Client: The site on this bacterial PIN domain-containing protein mixes greasy leucine, isoleucine and phenylalanine side chains with charged ones, spread over helices and loops. How does a nanobody cover the nonpolar surface without leaving polar groups stranded?

The target sequence: MMKILLDTHIAIWSVLDSEKLSDKARAIILDTDNEIYYSAASVWEITIKHMAHPEIFLFSGAHLEKGCEENGFQSLPICNKHAAELETLVRPQNAPPHKDPFDRMLLAQAKSEGMKFLTHDTLIPYYNEPFVISV

The starting nanobody: EVQLVESGGGLVQPGGSLRLSCTASGMDADMYIMGWYRQAPGNQRELAATIMGTVFTEYADSVKGRFTISRDKNTVYLQMNSLKPEDTAVYYCHLKAVDTGGVPLHYWGQGTQVTVSS

Here is the predicted structure of the unmutated complex.
Amino acid sequence: MMKILLDTHIAIWSVLDSEKLSDKARAIILDTDNEIYYSAASVWEITIKHMAHPEIFLFSGAHLEKGCEENGFQSLPICNKHAAELETLVRPQNAPPHKDPFDRMLLAQAKSEGMKFLTHDTLIPYYNEPFVISV
Amino acid sequence: EVQLVESGGGLVQPGGSLRLSCTASGMDADMYIMGWYRQAPGNQRELAATIMGTVFTEYADSVKGRFTISRDKNTVYLQMNSLKPEDTAVYYCHLKAVDTGGVPLHYWGQGTQVTVSS
Repeated sequence: MMKILLDTHIAIWSVLDSEKLSDKARAIILDTDNEIYYSAASVWEITIKHMAHPEIFLFSGAHLEKGCEENGFQSLPICNKHAAELETLVRPQNAPPHKDPFDRMLLAQAKSEGMKFLTHDTLIPYYNEPFVISV
Repeated sequence: EVQLVESGGGLVQPGGSLRLSCTASGMDADMYIMGWYRQAPGNQRELAATIMGTVFTEYADSVKGRFTISRDKNTVYLQMNSLKPEDTAVYYCHLKAVDTGGVPLHYWGQGTQVTVSS
């Protein structure tokens, strides 16, 4: 049994039943032995994007929350220990820059909670954390 | 290139049913909304129904309770029940691609005629 934190794109694709969701990701999410989580950080990021361009970015934080609830995904709030965990995230000197604060928070939450982190992002694997699952 | 292929139009009596389908190909977007618009002679094209994912649906008031939109993979269906002469129109499949930071992209099918008459 694994506890799985979804990155924001994986959460969106799961809620929308998108063709972008890989077979590997779909198999992990549908495995009933896994506990699937979505973060308040993802809801926050999506809400900001939707508010900035509501006529273009039609998917809202409320859509994410409702869709995740309907899929049985568990909510993960942000705690002080998650924010403090950011200090333990290290990138190799030769890694491309990674400045997305929401992705960094998700990674820190997964690390702090002992969760696997399911991601399609090409920059996350550069953290070299053993709990990251690229899908 | 994104292509939309519609089918299922035709002639039906009032109270009858039709099912439209639209298959999309060539899509490479993170997020998209598919739906159906319709245009009766002399009128502007108007929304009938949209779907995002499989569950986030919206309907025009004029079709609520009679039309049902659904999606299976890259195909969107519009089940039209209790058809009225006022539903006579050309029905166009529409796809709006919603991507990160990009310009919105709109794709339209060629249209399929639905005629409701006795």

Consultant: It needs a close fit against the nonpolar groups, and either partners or water for the polar ones. All the structures and binding effects we discuss are predicted rather than measured. Numbering is sequential along each chain, with no antibody scheme.

At the start, the binder's CDR1 residues D28 and D30 form salt bridges with target K20, while M31 and I33 cover the target's F57–F59 loop. In CDR2, M52 and F56 meet target H63 and nearby hydrophobic residues. Framework R71 hydrogen-bonds to the backbone of target L16 and D17. From CDR3, K96, V98 and P104 address the target's E55–L58 stretch.

Client: With that as the template, meaning the best design so far, what does G53H/V98T/G102R do to the binder?

Consultant: It underperforms badly in silico. In the template, G53 in CDR2 grazes target L16, while in CDR3, V98 rests against target I56 and L58 and G102 brushes I56. The variant has no reliable docking arrangement. Adding bulk and polarity beside hydrophobic residues may be costly, but no single mutation can be blamed.

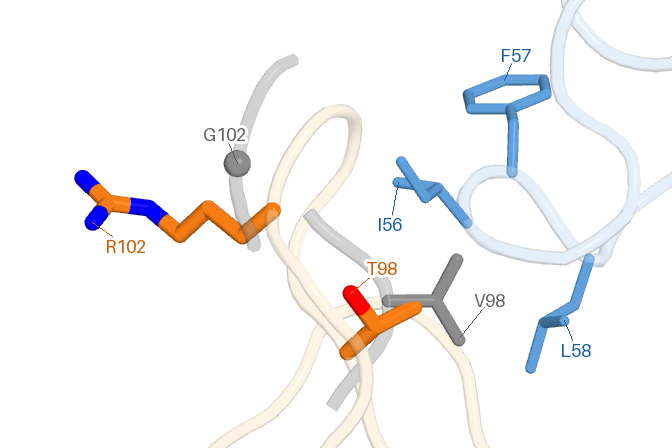
V98T and G102R near target I56, F57 and L58, with old side chains gray, new ones orange and target residues blue. Here and below, any dashes link polar atoms that lie close in one sampled model; the text follows the consensus of the predictions, so the two can differ.

Client: What about P104F in CDR3?

Consultant: Predicted binding is greatly reduced. The proline lies against target I56, and with phenylalanine the complex cannot be placed with confidence. Proline restricts the backbone, so the loop may need that stiffness, or may lack room for an aromatic ring.

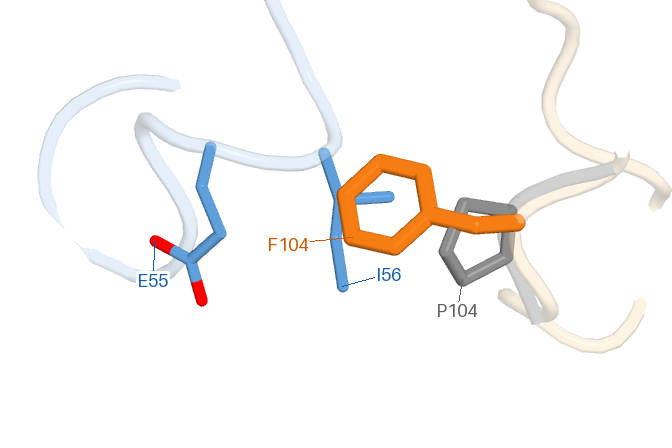
P104F beside target E55 and I56, with the variant laid onto the earlier design's pose.

Client: And D30R in CDR1?

Consultant: That variant is predicted to bind far more weakly. Aspartate pairs with target K20, whereas arginine would bring a long, positive side chain toward that lysine. Repulsion or crowding is plausible, though no dependable pose emerges to show either.

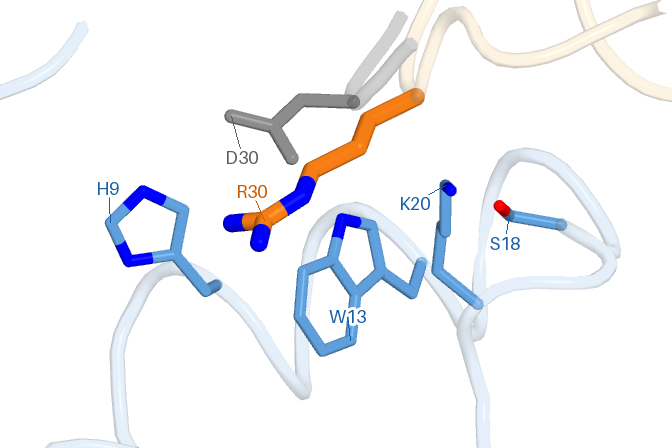
D30R with target H9, W13, S18 and K20.

Client: How does D30N compare?

Consultant: It also underperforms the template in silico, though less severely. Asparagine keeps roughly the shape of aspartate but cannot form the salt bridge to target K20, and the binding mode is again uncertain. Together, these variants suggest a preference for a short acidic side chain here.

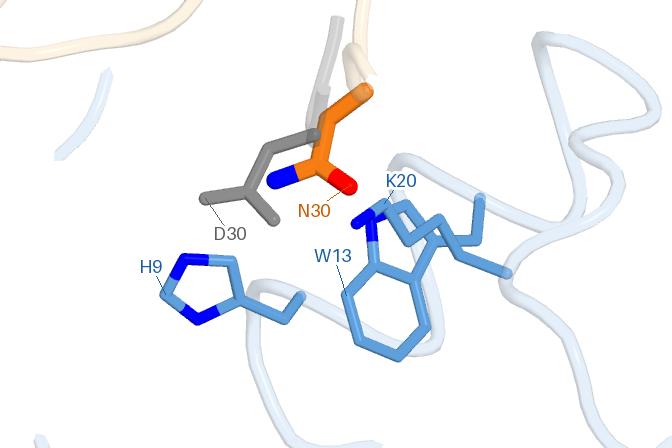
D30N with target H9, W13 and K20.

Client: What happens with F56Y in CDR2?

Consultant: Predicted binding drops sharply. The phenylalanine nestles against target V15, L16 and H63, and tyrosine yields no trustworthy pose. The only addition is a hydroxyl, which may be hard to fit, or to supply with a hydrogen-bond partner, in this spot.

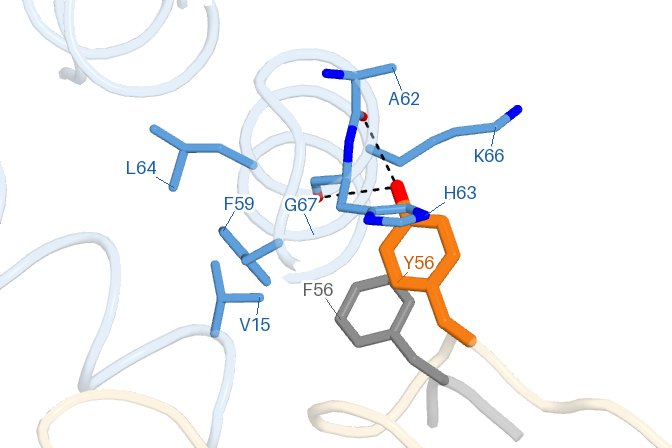
F56Y among target V15, F59, H63, K66 and neighboring residues.

Client: How does M31I/Y32F/T54H fare?

Consultant: It outperforms the template in silico and takes its place. In CDR1, M31 touches target F57 and F59, while isoleucine reaches L16 and L58 as well. Position 32 has no consistent target contact with either ring. In CDR2, T54 has none either, but histidine leans against target D17 and hydrogen-bonds to it. Broader hydrophobic coverage and the new polar contact could both help, although their contributions cannot be separated.

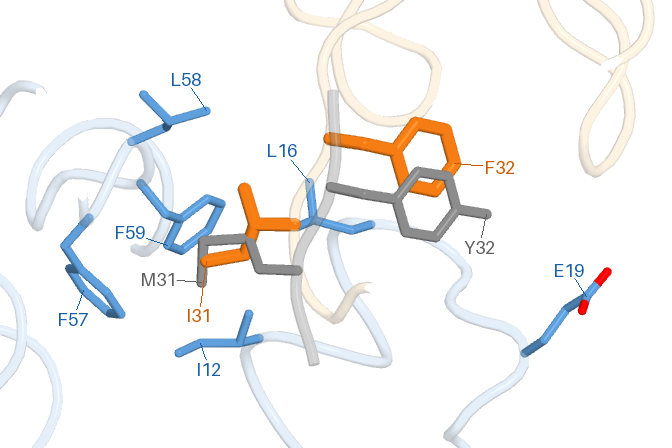
M31I and Y32F with target I12, L16, E19, F57, L58 and F59.

Client: On that template, what about I33H/V98I/G102F?

Consultant: Predicted binding is much reduced. Binder I33 sits against target L58, V98 contacts target I56, and G102 just skims it. No convincing pose is found for the variant. A polar ring against leucine could be responsible, as could extra bulk in CDR3.

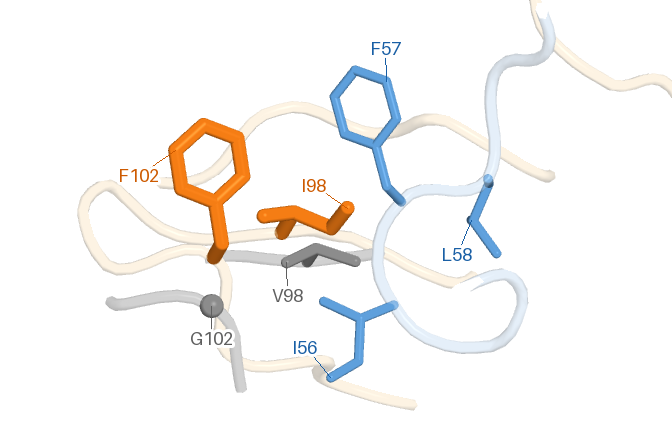
V98I and G102F near target I56, F57 and L58, with the variant laid onto the earlier design's pose.

Client: And G102M alone?

Consultant: It underperforms by a wide margin in silico. Like glycine, methionine only brushes target I56, and elsewhere binder I31 loses contact with target L58. The added side chain gains little, so perhaps the loop depends on glycine's small size or backbone freedom.

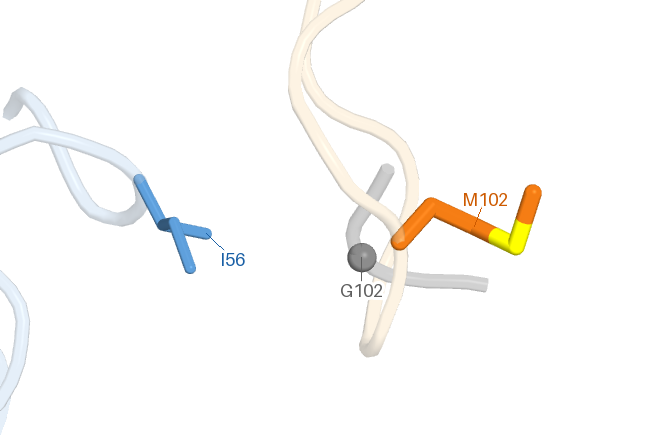
G102M beside target I56.

Client: What does F56L/G102V/P104M give?

Consultant: A variant predicted to bind much more weakly. In this template, F56 contacts target V15, L16, H63 and K66, while G102 and P104 lie by target I56. The variant's placement is unresolved. All the replacements are hydrophobic, so that property alone seems insufficient, but the cause cannot be narrowed down.

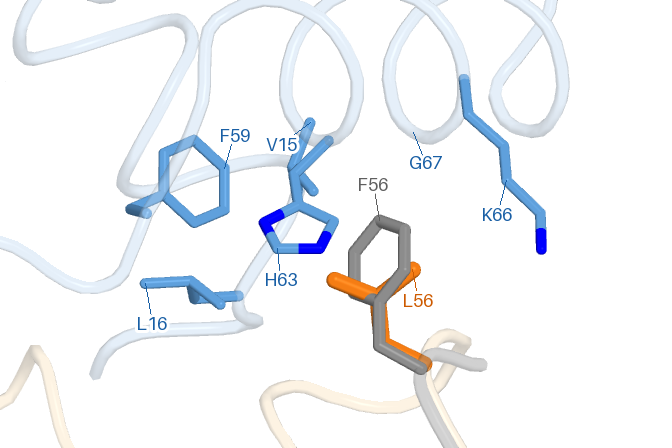
F56L among target V15, L16, F59, H63, K66 and G67.

Client: What if F56L is made by itself?

Consultant: Predicted binding is reduced, though less drastically. Leucine keeps target V15, H63 and K66 but loses L16. Elsewhere, binder D28 and D30 lose their salt bridges to target K20, and I31 leaves target F57. New contacts do not compensate: D30 hydrogen-bonds to target S18, V55 meets target E70, and the T57 backbone hydrogen-bonds to target K66. The smaller side chain seems to let the binder shift. Given the tyrosine result, phenylalanine appears to have both the size and the nonpolar edge this spot favors.

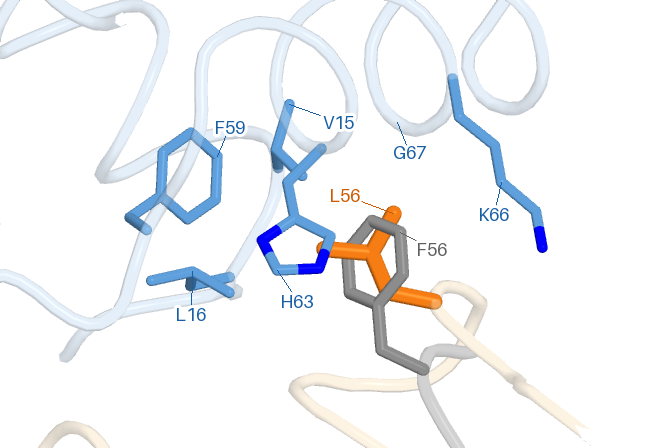
F56L as a single mutation, with target V15, L16, F59, H63, K66 and G67.

Client: What about K96H in CDR3?

Consultant: Predicted binding is essentially unchanged, and the template keeps its lysine. Both side chains rest against target L58, which suggests that this contact matters more than a full positive charge.

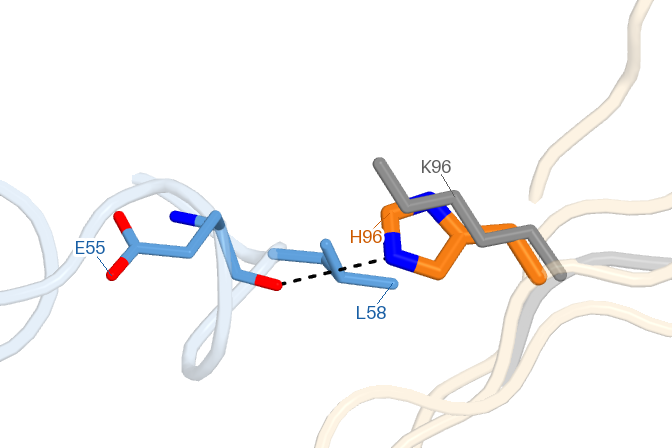
K96H near target E55 and L58.

Client: And A29P/F56Y/V98F?

Consultant: In silico it underperforms heavily. A29 in CDR1 grazes target K20, F56 fills its site by target H63, and V98 touches target I56. The variant settles into no credible pose. F56Y is damaging alone on the starting design and could account for this, leaving the other mutations unjudged.

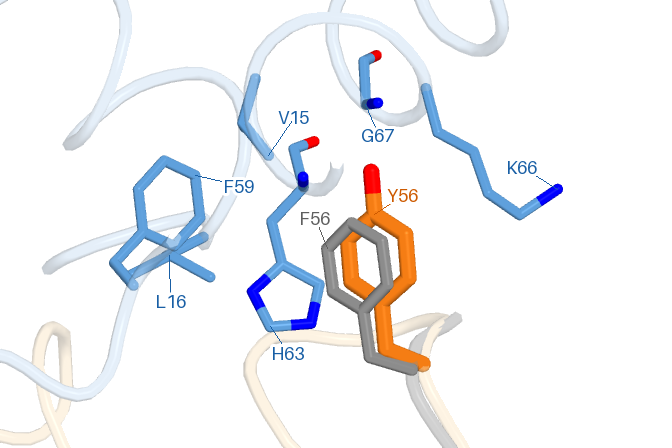
F56Y among target V15, L16, F59, H63, K66 and G67, with the variant laid onto the earlier design's pose.

Client: What does V98G do?

Consultant: It is predicted to bind more tightly, and becomes the template. Valine presses against target I56, whereas glycine only skims I56 and L58. Meanwhile binder P104 gains contact with target E55, and D30 trades its salt bridge to target K20 for a hydrogen bond to target W13. Removing the side chain may let CDR3 settle more comfortably. The exchange also suggests that D30's value goes beyond that particular salt bridge.

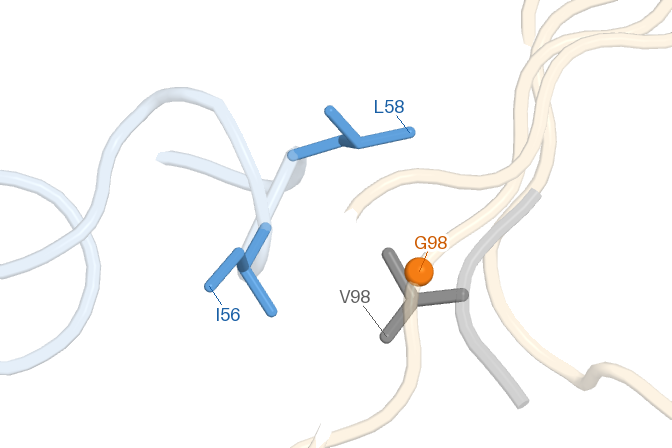
V98G beside target I56 and L58.

Client: From there, how does D30A/H54L/G98R do?

Consultant: Predicted binding falls steeply. In the template, D30 hydrogen-bonds to target W13 and touches K20, H54 hydrogen-bonds to target D17, and G98 lies lightly by target I56 and L58. The variant cannot be docked reliably. Alanine and leucine side chains cannot make those hydrogen bonds, and arginine puts bulk and charge beside hydrophobic residues. Any of these could contribute.

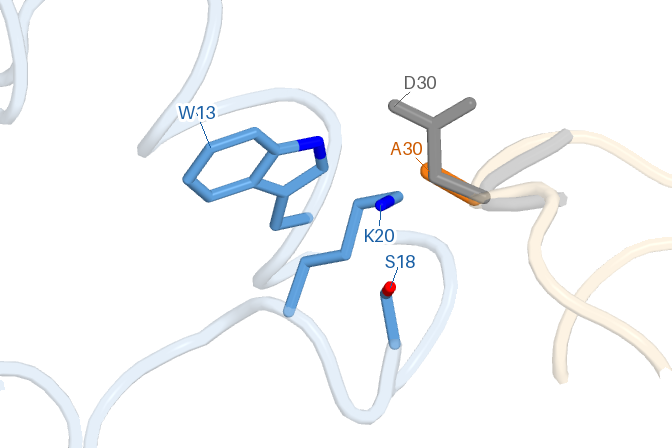
D30A with target W13, S18 and K20.

Client: And V55I in CDR2?

Consultant: Predicted binding is improved, so the mutation is kept. Valine makes no lasting target contact in the template, while isoleucine reaches target E70. Its extra carbon probably meets the nonpolar stem of the glutamate, extending the interface along that helix.

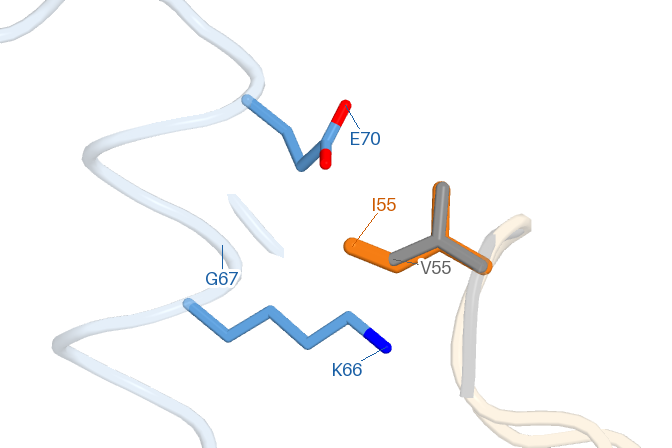
V55I near target K66, G67 and E70.

Client: Which design comes out best overall?

Consultant: The one carrying M31I/Y32F/T54H/V55I/V98G. It is predicted to bind far more tightly than the start, with a confidently modelled interface.

Its sequence: EVQLVESGGGLVQPGGSLRLSCTASGMDADIFIMGWYRQAPGNQRELAATIMGHIFTEYADSVKGRFTISRDKNTVYLQMNSLKPEDTAVYYCHLKAGDTGGVPLHYWGQGTQVTVSS

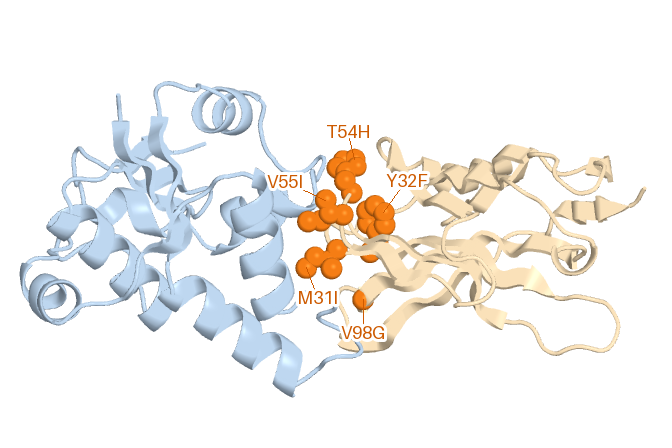
The whole final complex, with the target pale blue, the binder pale orange and side chains that differ from the start as orange spheres.

Client: So what does this target want from a binder?

Consultant: The predictions favor a closely fitted hydrophobic center. Binder I31 spans target I12, L16 and F57–F59, supported by I33 on L58 and M52 on L16, F59 and H63. Binder position 56 favors phenylalanine against target V15, L16, H63 and K66, and position 55 favors isoleucine reaching target E70.

Around that center, the favored design has binder aspartates at 28 and 30 facing target K20 and W13 respectively, H54 hydrogen-bonding to target D17, and R71 holding the backbone of target L16 and D17. In CDR3, the predictions favor glycine at 98 and 102 and proline at 104, with either lysine or histidine at 96.

They argue against neutralizing or reversing the charge at binder position 30, putting tyrosine or leucine at 56, and adding bulk at 102 or 104, even when that bulk is hydrophobic.